# Reading mutations at a nanobody's interface with a bacterial acetyltransferase

The starting design is a 112-residue nanobody that sits against the bacterial [ribosomal protein bS18]-alanine N-acetyltransferase, using all three CDR loops and a little framework. Every structure and every effect on binding here comes from a prediction, with nothing measured.

Target: MAEKPPARIRKFVVGDINKILEIEEQAFPKTPYTKETFLNYANRLPDTFIIVESGKDIIGYIIFDMSGHVHSTAVKTGYRKKGFGKKLFKHALMCVEKKLWLEVRSKNRAAIEFYKRMGMKIISTIPGYYGNDDALILVLNHKK

Starting nanobody: EVQLVESGGGLVQAGGSLRLSCVASGITIDDTPYAWYRQPPGNERDWVATIIKDRLVYADSVKGRFTVSRDNAKNTLYLQMNSLEPEDTATYYCWDVLNEIWGQGTLVTVSS

Here is the predicted structure of the unmutated complex.
């Protein structure tokens, strides 16, 4: 039976950029963030741009801020439902005082399903937020 | 205890202006989502506007006439209402989306 390296959480470093772009292109093929966008986040949010890796493989990332706003997150397609997303969200929740929150297109069923698996709840809808689509506001609270 | 208290409602003639205030206590108003809703007499509560960070989104019926703003120093959200119409008559509520807390409301009556 092949032994796999344990998952590790760490901050993004510039050398990770090409691997992050590969994940981004797979996750968001129509509207991927650019290299410039990721590097801007790394400059603005160096402590809250977090990756999860296994060995030398970068499996996923989460970008958030100290208000608990999740700006972007993705996990490699082949590694979904294997706990890597939960590790990222658990880490982010431990970094902030209150809760994590995000907005998502109401028609993006795959993303909504992913966030619900992370334990997030839908708490509001903003009509027309995206012009042709509504936004759902989702929240992940600290456990008691 | 987290509370939101609206004020600034009243009677105004059509074409006039009012500024509503929503003062928070027990929390500091920040970049998280806040919204304004209104309930016309005998009707359900309707969404008016939302502020998330620096992004403002308005219902079609109020675009160009209403403006949401935030004053962090006063821990207050504002709804500036211009070019008021009789159809804007309602009780106006602010809503802290993440804490799921409504204010008690302030009545706006627009006469023709």
């Amino acid at each position: 039976m092949a032994e796999k390296p344990p998952a590790r959480i760490r901050k993004f470093v510039v050398g990770d950029i090409n691997k992050i772009l590969e994940i981004e292109e797979q996750a968001f093929p129509k509207t991927p963030y650019t290299k410039e966008t990721f590097l801007n986040y790394a400059n603005r949010l160096p402590d809250t741009f977090i990756i999860v890796e296994s060995g030398k493989d970068i499996i996923g990332y989460i970008i958030f801020d100290m208000s608990g706003h999740v700006h972007s997150t993705a996990v490699k397609t082949g590694y979904r439902k294997k706990g890597f997303g939960k590790k990222l969200f658990k880490h982010a929740l431990m970094c902030v005082e209150k809760k994590l929150w995000l907005e998502v297109r109401s028609k993006n069923r795959a993303a909504i399903e992913f966030y619900k698996r992370m334990g997030m709840k839908i708490i509001s809808t903003i009509p027309g937020y995206y012009g042709n689509d509504d936004a759902l506001i989702l929240v992940l609270n600290h456990k008691k | 205890e987290v509370q939101l208290v609206e004020s600034g409602g009243g009677l105004v003639q059509a074409g006039g202006s009012l500024r509503l205030s929503c003062v928070a206590s027990g929390i500091t108003i920040d970049d998280t989502p806040y919204a304004w809703y209104r309930q016309p007499p005998g009707n359900e509560r309707d969404w008016v506007a939302t502020i998330i960070k620096d992004r403002l989104v308005y219902a079609d019926s109020v675009k160009g006439r209403f403006t949401v703003s935030r004053d962090n120093a006063k821990n207050t959200l504002y709804l500036q209402m211009n070019s008021l119409e009789p159809e804007d008559t309602a009780t106006y509520y602010c809503w802290d989306v993440l804490n799921e807390i409504w204010g008690q409301g302030t009545l706006v009556t627009v006469s023709s």

Residues are numbered sequentially along each chain, without an antibody numbering scheme.

In CDR1, T32 and P33 rest on the target's W101. In CDR2, T50, I52, R55 and V57 together cover target W101, I126 and Y129, while K53 reaches target D65, H69 and H71. Framework W47 lies against target I126 and P127, and in CDR3, V97 and L98 meet target I123, K99 and W101.

Each variant is compared with its parent, the best design up to that point. Mutations always refer to the nanobody.

## I52S and V97R

Would the I52S/V97R variant outcompete the parent for the target?

Result: No, it is predicted to lose by a wide margin, and the parent stays.

In the parent, I52 lies against target W101, I126 and Y129, and V97 against target I123. The variant cannot be placed reliably on the target. A small polar serine and a long charged arginine both seem poor substitutes at these nonpolar contacts, though either could be responsible.

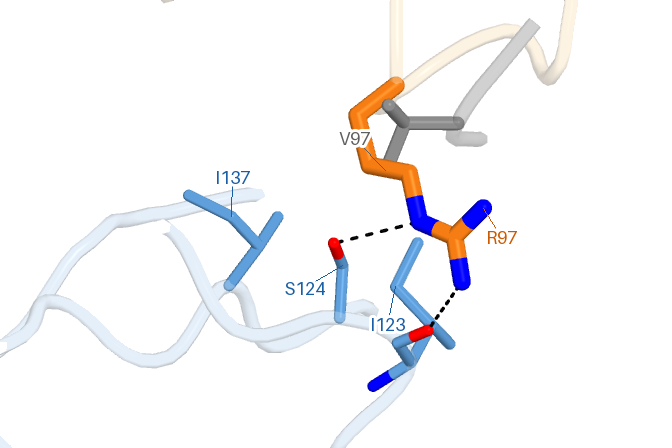
V97R beside target I123, S124 and I137, with the old side chain gray, the new one orange and target residues blue. These views use one predicted model apiece and draw its polar contacts as dashes; the description keeps to bonds found in a majority of the models.

## R55L and V57F

Suppose the budget covers only variants that improve binding. Does R55L/V57F qualify?

Result: It doesn't; predicted binding goes down, and both mutations are dropped.

L55 still leans on target Y129 but lacks the hydrogen bond that arginine makes to its backbone. F57 touches target I126 and Y129, just as valine does. The lost bond or the added bulk could matter, and the pair does not separate them.

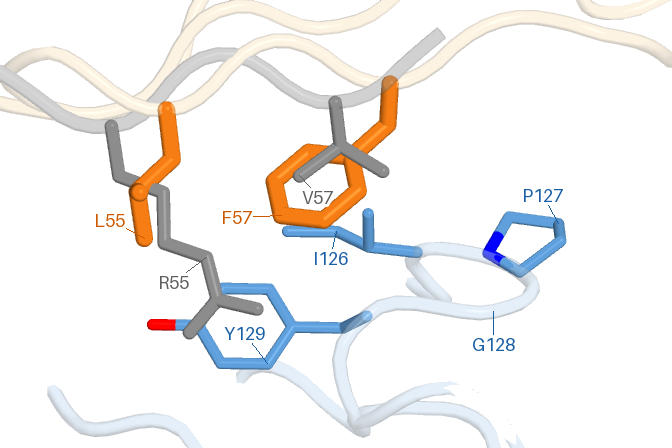
R55L and V57F with target I126, P127, G128 and Y129.

## I27Y and R55Y

In which direction does I27Y/R55Y shift affinity for the target?

Result: Downward; predicted affinity drops, so the parent is retained.

Y55 keeps both the packing on target Y129 and the hydrogen bond to its backbone. In CDR1, I27 only grazes target K98 and Y27 has no lasting contact, while the nanobody's D30 gains a salt bridge to that lysine. These contacts do not explain the decline.

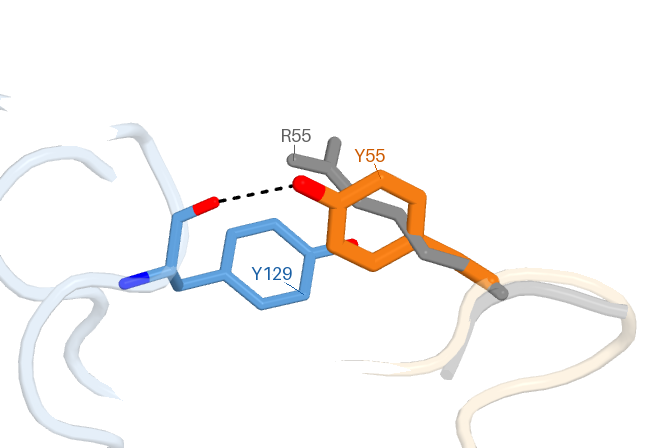
R55Y next to target Y129.

## I52L and R55I

Set against the parent, would I52L/R55I win the target?

Result: Yes, it is predicted to, and it becomes the new parent.

L52 keeps isoleucine's contacts with target W101, I126 and Y129 and adds E103. I55 packs on target Y129 without arginine's hydrogen bond, and the nanobody's K53 loses its bond to target H69. Leucine branches farther from the backbone than isoleucine and may fit this spot better, but the gain belongs to the pair. It also shows that a design can improve without the hydrogen bond from position 55.

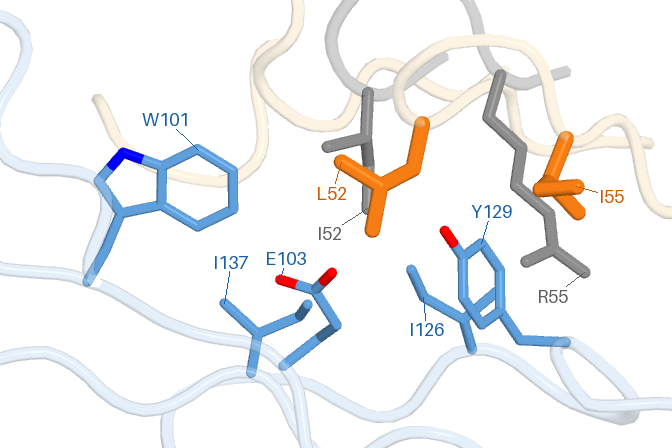
I52L and R55I among target W101, E103, I126, Y129 and I137.

## K53D

If only better binders are worth making, does K53D qualify?

Result: It doesn't; modelled binding weakens, and lysine stays.

In this parent, K53 forms a salt bridge with target E103. D53 holds no steady contact, and the neighboring L52 loses its packing on target I126. Aspartate is short and shares the glutamate's negative charge, so it probably replaces an attraction with a repulsion.

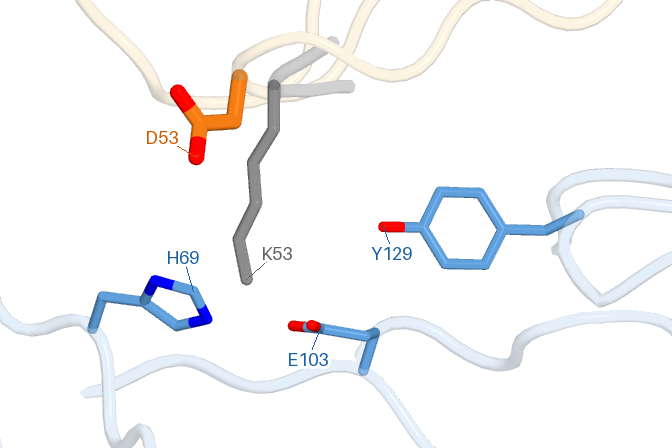
K53D near target H69, E103 and Y129.

## T50I

Which way does T50I move affinity?

Result: Downward; affinity is expected to fall, and threonine stays.

Both side chains pack on target I126, so the contacts give no clear reason. Isoleucine may be too large here, or threonine's hydroxyl may help shape the nanobody. A more hydrophobic residue is not automatically a better partner for a hydrophobic one.

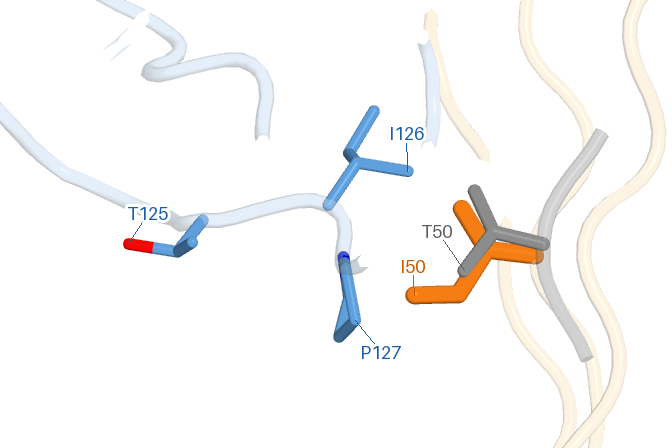
T50I beside target T125, I126 and P127.

## L52E and L98S

Would L52E/L98S beat the parent to the target?

Result: No, it is predicted to lose heavily and is set aside.

The parent's L52 contacts target W101, E103, I126 and Y129. Its L98 also packs on target W101 and makes a backbone hydrogen bond to target K99. No dependable pose emerges for the variant. It removes two leucines from the same tryptophan and brings an acid toward target E103, any of which could be costly.

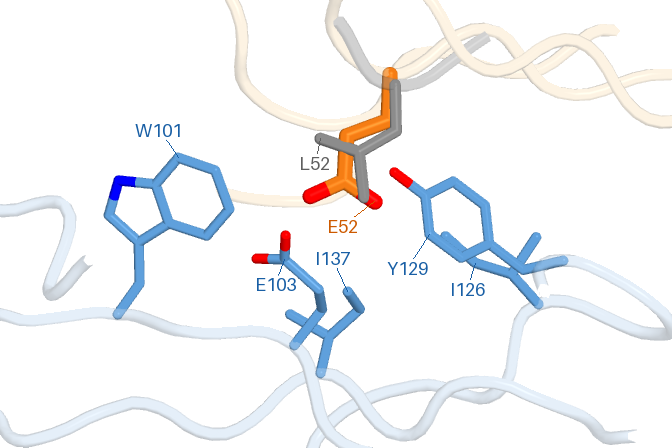
L52E, with the variant laid onto the parent's pose, among target W101, E103, I126, Y129 and I137.

## L52M and V57W

On a budget reserved for improved binding, does L52M/V57W make the cut?

Result: It doesn't; computed binding falls sharply, and the parent stands.

M52 keeps three of leucine's partners but loses target E103. V57 packs only on target Y129, whereas W57 also covers I126 and G128 and hydrogen-bonds to the P127 backbone. Elsewhere, the nanobody's D30, W47 and N99 gain contacts, while its L98 loses the backbone bond to target K99. The bulky tryptophan may shift the whole interface; in any case, more contacts need not mean a better design.

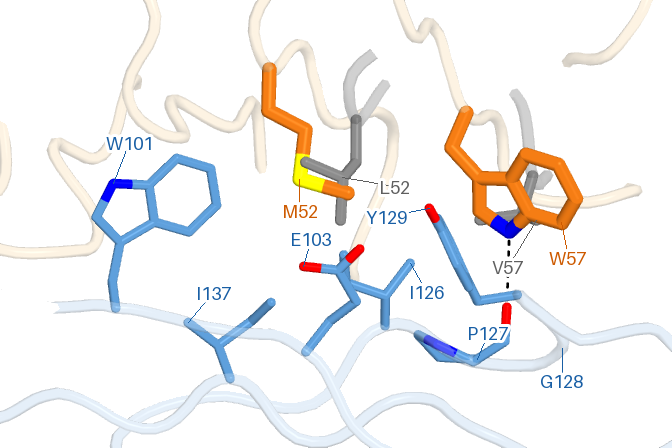
L52M and V57W with target W101, E103, I126, P127, G128, Y129 and I137.

## P33L and L98P

Predict how P33L/L98P shifts affinity.

Result: Steeply downward in the prediction; neither mutation is kept.

In the parent, P33 rests on target W101 and I137, and L98 on target W101. The variant has no trustworthy pose. Moving a proline out of CDR1 and into CDR3 could reshape both loops. Proline also lacks a backbone NH, which might disrupt the bond from position 98 to target K99.

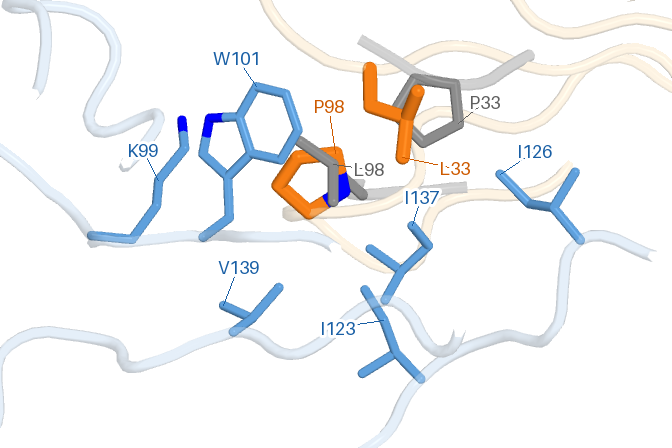
P33L and L98P near target K99, W101, I123, I126, I137 and V139.

## P33D

Would the P33D variant outcompete its parent?

Result: No, it is expected to fall far behind, so proline stays.

This mutation alone leaves the nanobody without a reliable placement. It swaps a rigid, nonpolar ring lying on target W101 and I137 for a carboxylate that prefers water. The cost probably comes from the charge, a looser loop, or both.

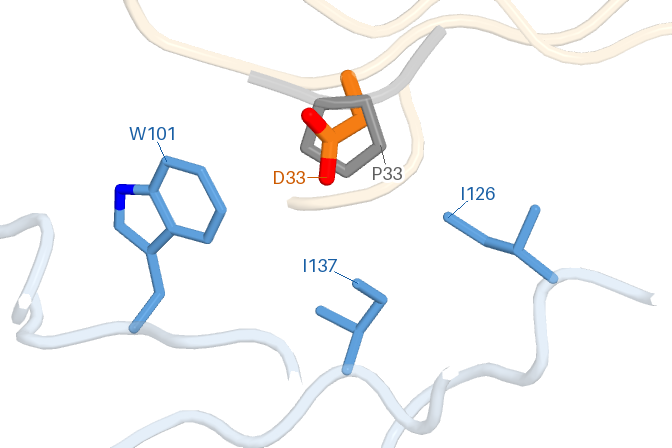
P33D, with the variant laid onto the parent's pose, beside target W101, I126 and I137.

## K53F

Only variants that improve binding get funded. Does K53F qualify?

Result: It qualifies; predicted binding goes up, and F53 is carried forward.

Lysine's salt bridge to target E103 gives way to phenylalanine packing on target H69 and W101. A flat ring against two aromatic side chains seems to be worth more than the charge pair. Because this is a single mutation, the gain can be assigned to it.

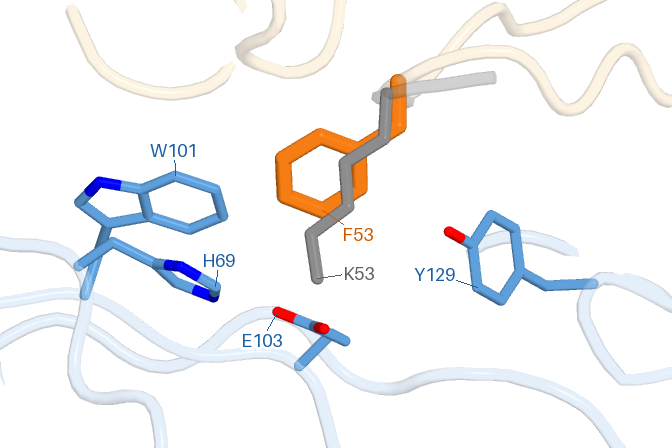
K53F with target H69, W101, E103 and Y129.

## L52I and V57L

In which direction does L52I/V57L take affinity?

Result: Downward; predicted affinity drops a long way, and the parent is unchanged.

Restoring isoleucine at 52 keeps target W101 and Y129 but gives up I126. L57 packs on target Y129, where valine only brushes the stretch from I126 to Y129. The nanobody's P33 also loses target I137. This fits a preference for leucine at 52, but a larger residue at 57 could equally be responsible.

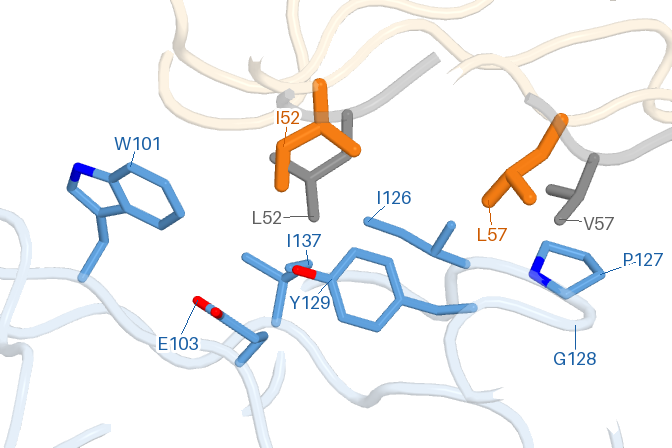
L52I and V57L among target W101, E103, I126, P127, G128, Y129 and I137.

## F53I

Would F53I win against the parent?

Result: No, it is predicted to lose decisively, and phenylalanine stays.

F53 packs on target H69 and W101, while I53 only skims H69 and E103. The nanobody's P33 again loses target I137. Hydrophobicity alone seems insufficient here: isoleucine probably lacks the reach and flat face of the ring.

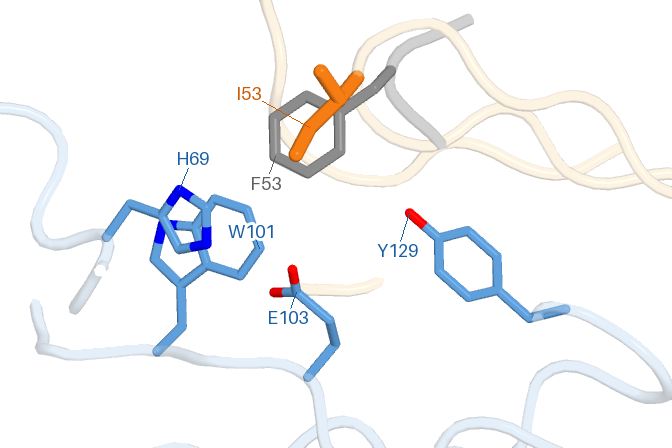
F53I near target H69, W101, E103 and Y129.

## L52N and I55K

With room only for stronger binders, does L52N/I55K earn a place?

Result: It doesn't; modelled binding is much weaker, and both mutations are discarded.

N52 stays on target W101 and hydrogen-bonds to E103 and Y129, but no longer packs on I126 or Y129. K55 keeps the packing on target Y129 and adds a bond to its backbone. The nanobody's V97 gains target I137 as P33 loses it, and F53 loses both aromatic partners. The new hydrogen bonds apparently cannot repay the lost packing.

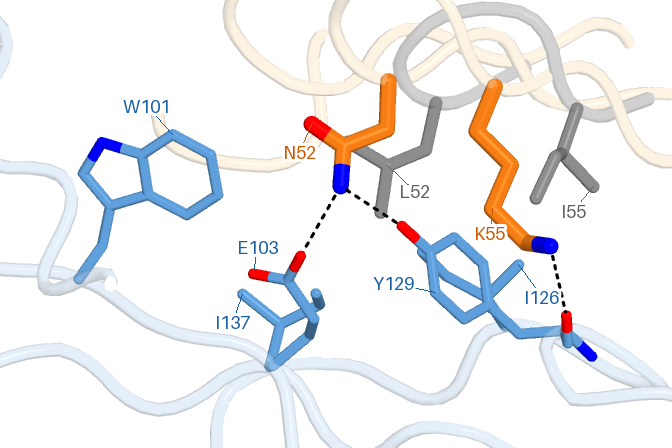
L52N and I55K with target W101, E103, I126, Y129 and I137.

## L52M and V97S

Predict the effect of L52M/V97S on affinity.

Result: Affinity is expected to drop sharply, so the parent remains.

L52 packs on target W101, I126 and Y129, whereas V97 is only in light contact with target I123, S124 and I137. The variant yields no convincing pose. Methionine at 52 has now appeared in two poor variants, but always with another mutation, so valine's light contact may matter too.

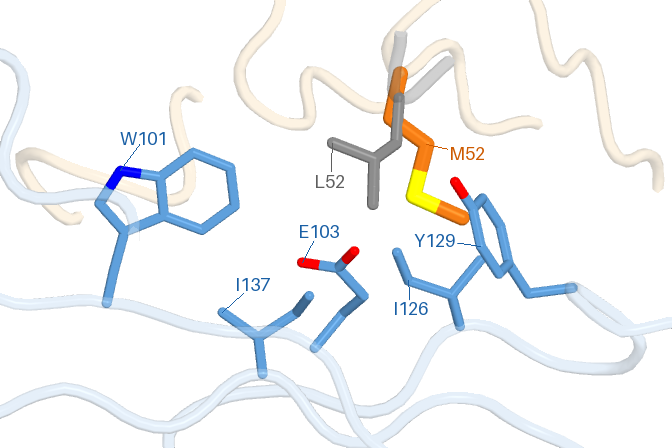
L52M, with the variant laid onto the parent's pose, among target W101, E103, I126, Y129 and I137.

## N99D

Would N99D outcompete the parent for the target?

Result: Plausibly not; they are predicted to be evenly matched, and the parent is kept.

The nanobody's N99, in CDR3, just grazes target K99, while D99 forms a salt bridge with target K98. A charge pair with a loop lysine may gain little, since both partners can already interact well with water.

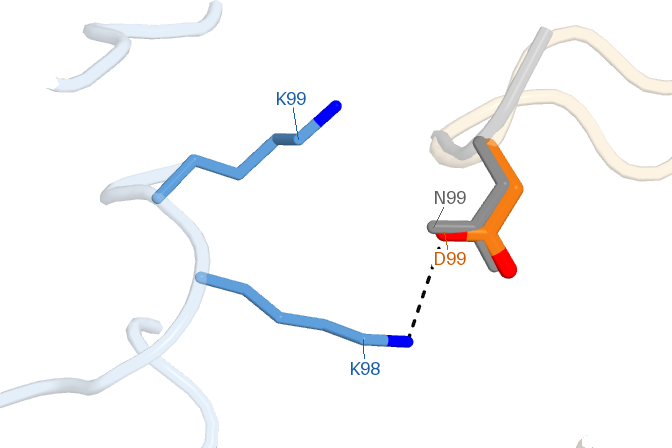
N99D beside target K98 and K99.

## D31N and Y34H

If the budget is for improved binding alone, does D31N/Y34H qualify?

Result: It qualifies; computed binding goes up, and this variant becomes the parent.

Neither original CDR1 residue has a steady target contact. N31 lightly touches target W101, and H34 still has no partner. The nanobody's V97 gains packing on target I137, while its T32 loses W101 and its P33 loses I137. The contacts do not explain the gain well; removing a charge or subtly reshaping CDR1 might contribute.

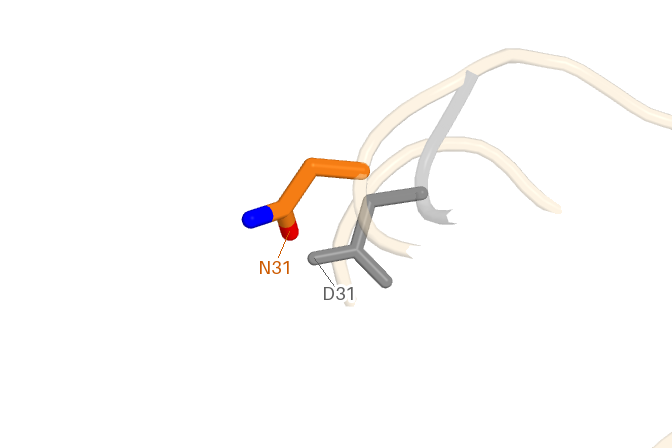
D31N, with no target residue close enough to be drawn.

## L52Y and F53W

Which way does L52Y/F53W shift affinity?

Result: Downward; predicted affinity falls steeply, and the parent stays.

Y52 keeps leucine's packing on target W101, E103, I126 and Y129 and hydrogen-bonds to E103, but loses the parent's backbone bond to Y129. W53 leaves target H69 and W101 and merely brushes Y129. In CDR1, P33 moves from target W101 to I126 and I137, while T32 regains W101. Two larger rings side by side may overcrowd the site.

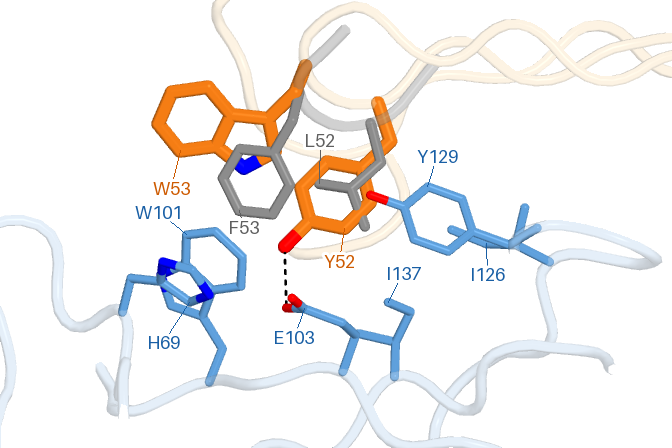
L52Y and F53W with target H69, W101, E103, I126, Y129 and I137.

## The best design

The best design carries D31N, Y34H, I52L, K53F and R55I. It is predicted to bind far better than the start, and its interface is modelled with confidence.

Final nanobody: EVQLVESGGGLVQAGGSLRLSCVASGITIDNTPHAWYRQPPGNERDWVATILFDILVYADSVKGRFTVSRDNAKNTLYLQMNSLEPEDTATYYCWDVLNEIWGQGTLVTVSS

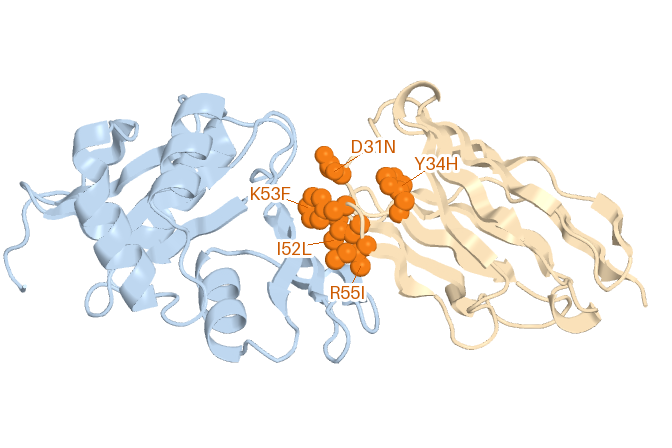
The whole final complex, with the target pale blue, the nanobody pale orange and the side chains that differ from the start as orange spheres.

## What this target wants from a binder

The predictions favor well-fitted nonpolar packing on the target's strand residues W101, I126 and I137 and its loop residues H69 and Y129.

CDR2 carries much of the interface. Leucine at 52 spans target W101, E103, I126 and Y129 and adds a backbone hydrogen bond to Y129. Every variant replacing it fares much worse, though each has a second mutation. Position 53 gives the clearest lesson: phenylalanine, lying on target H69 and W101, is favored over lysine and isoleucine, and aspartate ranks below lysine. Isoleucine at 55 covers target Y129, and threonine at 50 is preferred to isoleucine against target I126.

Around this core, the favored design keeps P33 and L98 on target W101, L98's backbone bond to target K99, V97 on target I137 and W47 on target P127. N31 and H34 help as a pair, for unclear reasons.

The predictions argue against acids at 33 and 53. Less firmly, since the evidence comes from paired mutations, they discourage polar side chains at 52, 97 and 98, anything larger than valine at 57, and enlarging 52 and 53 together. They give little reason to trade packing for extra hydrogen bonds or salt bridges.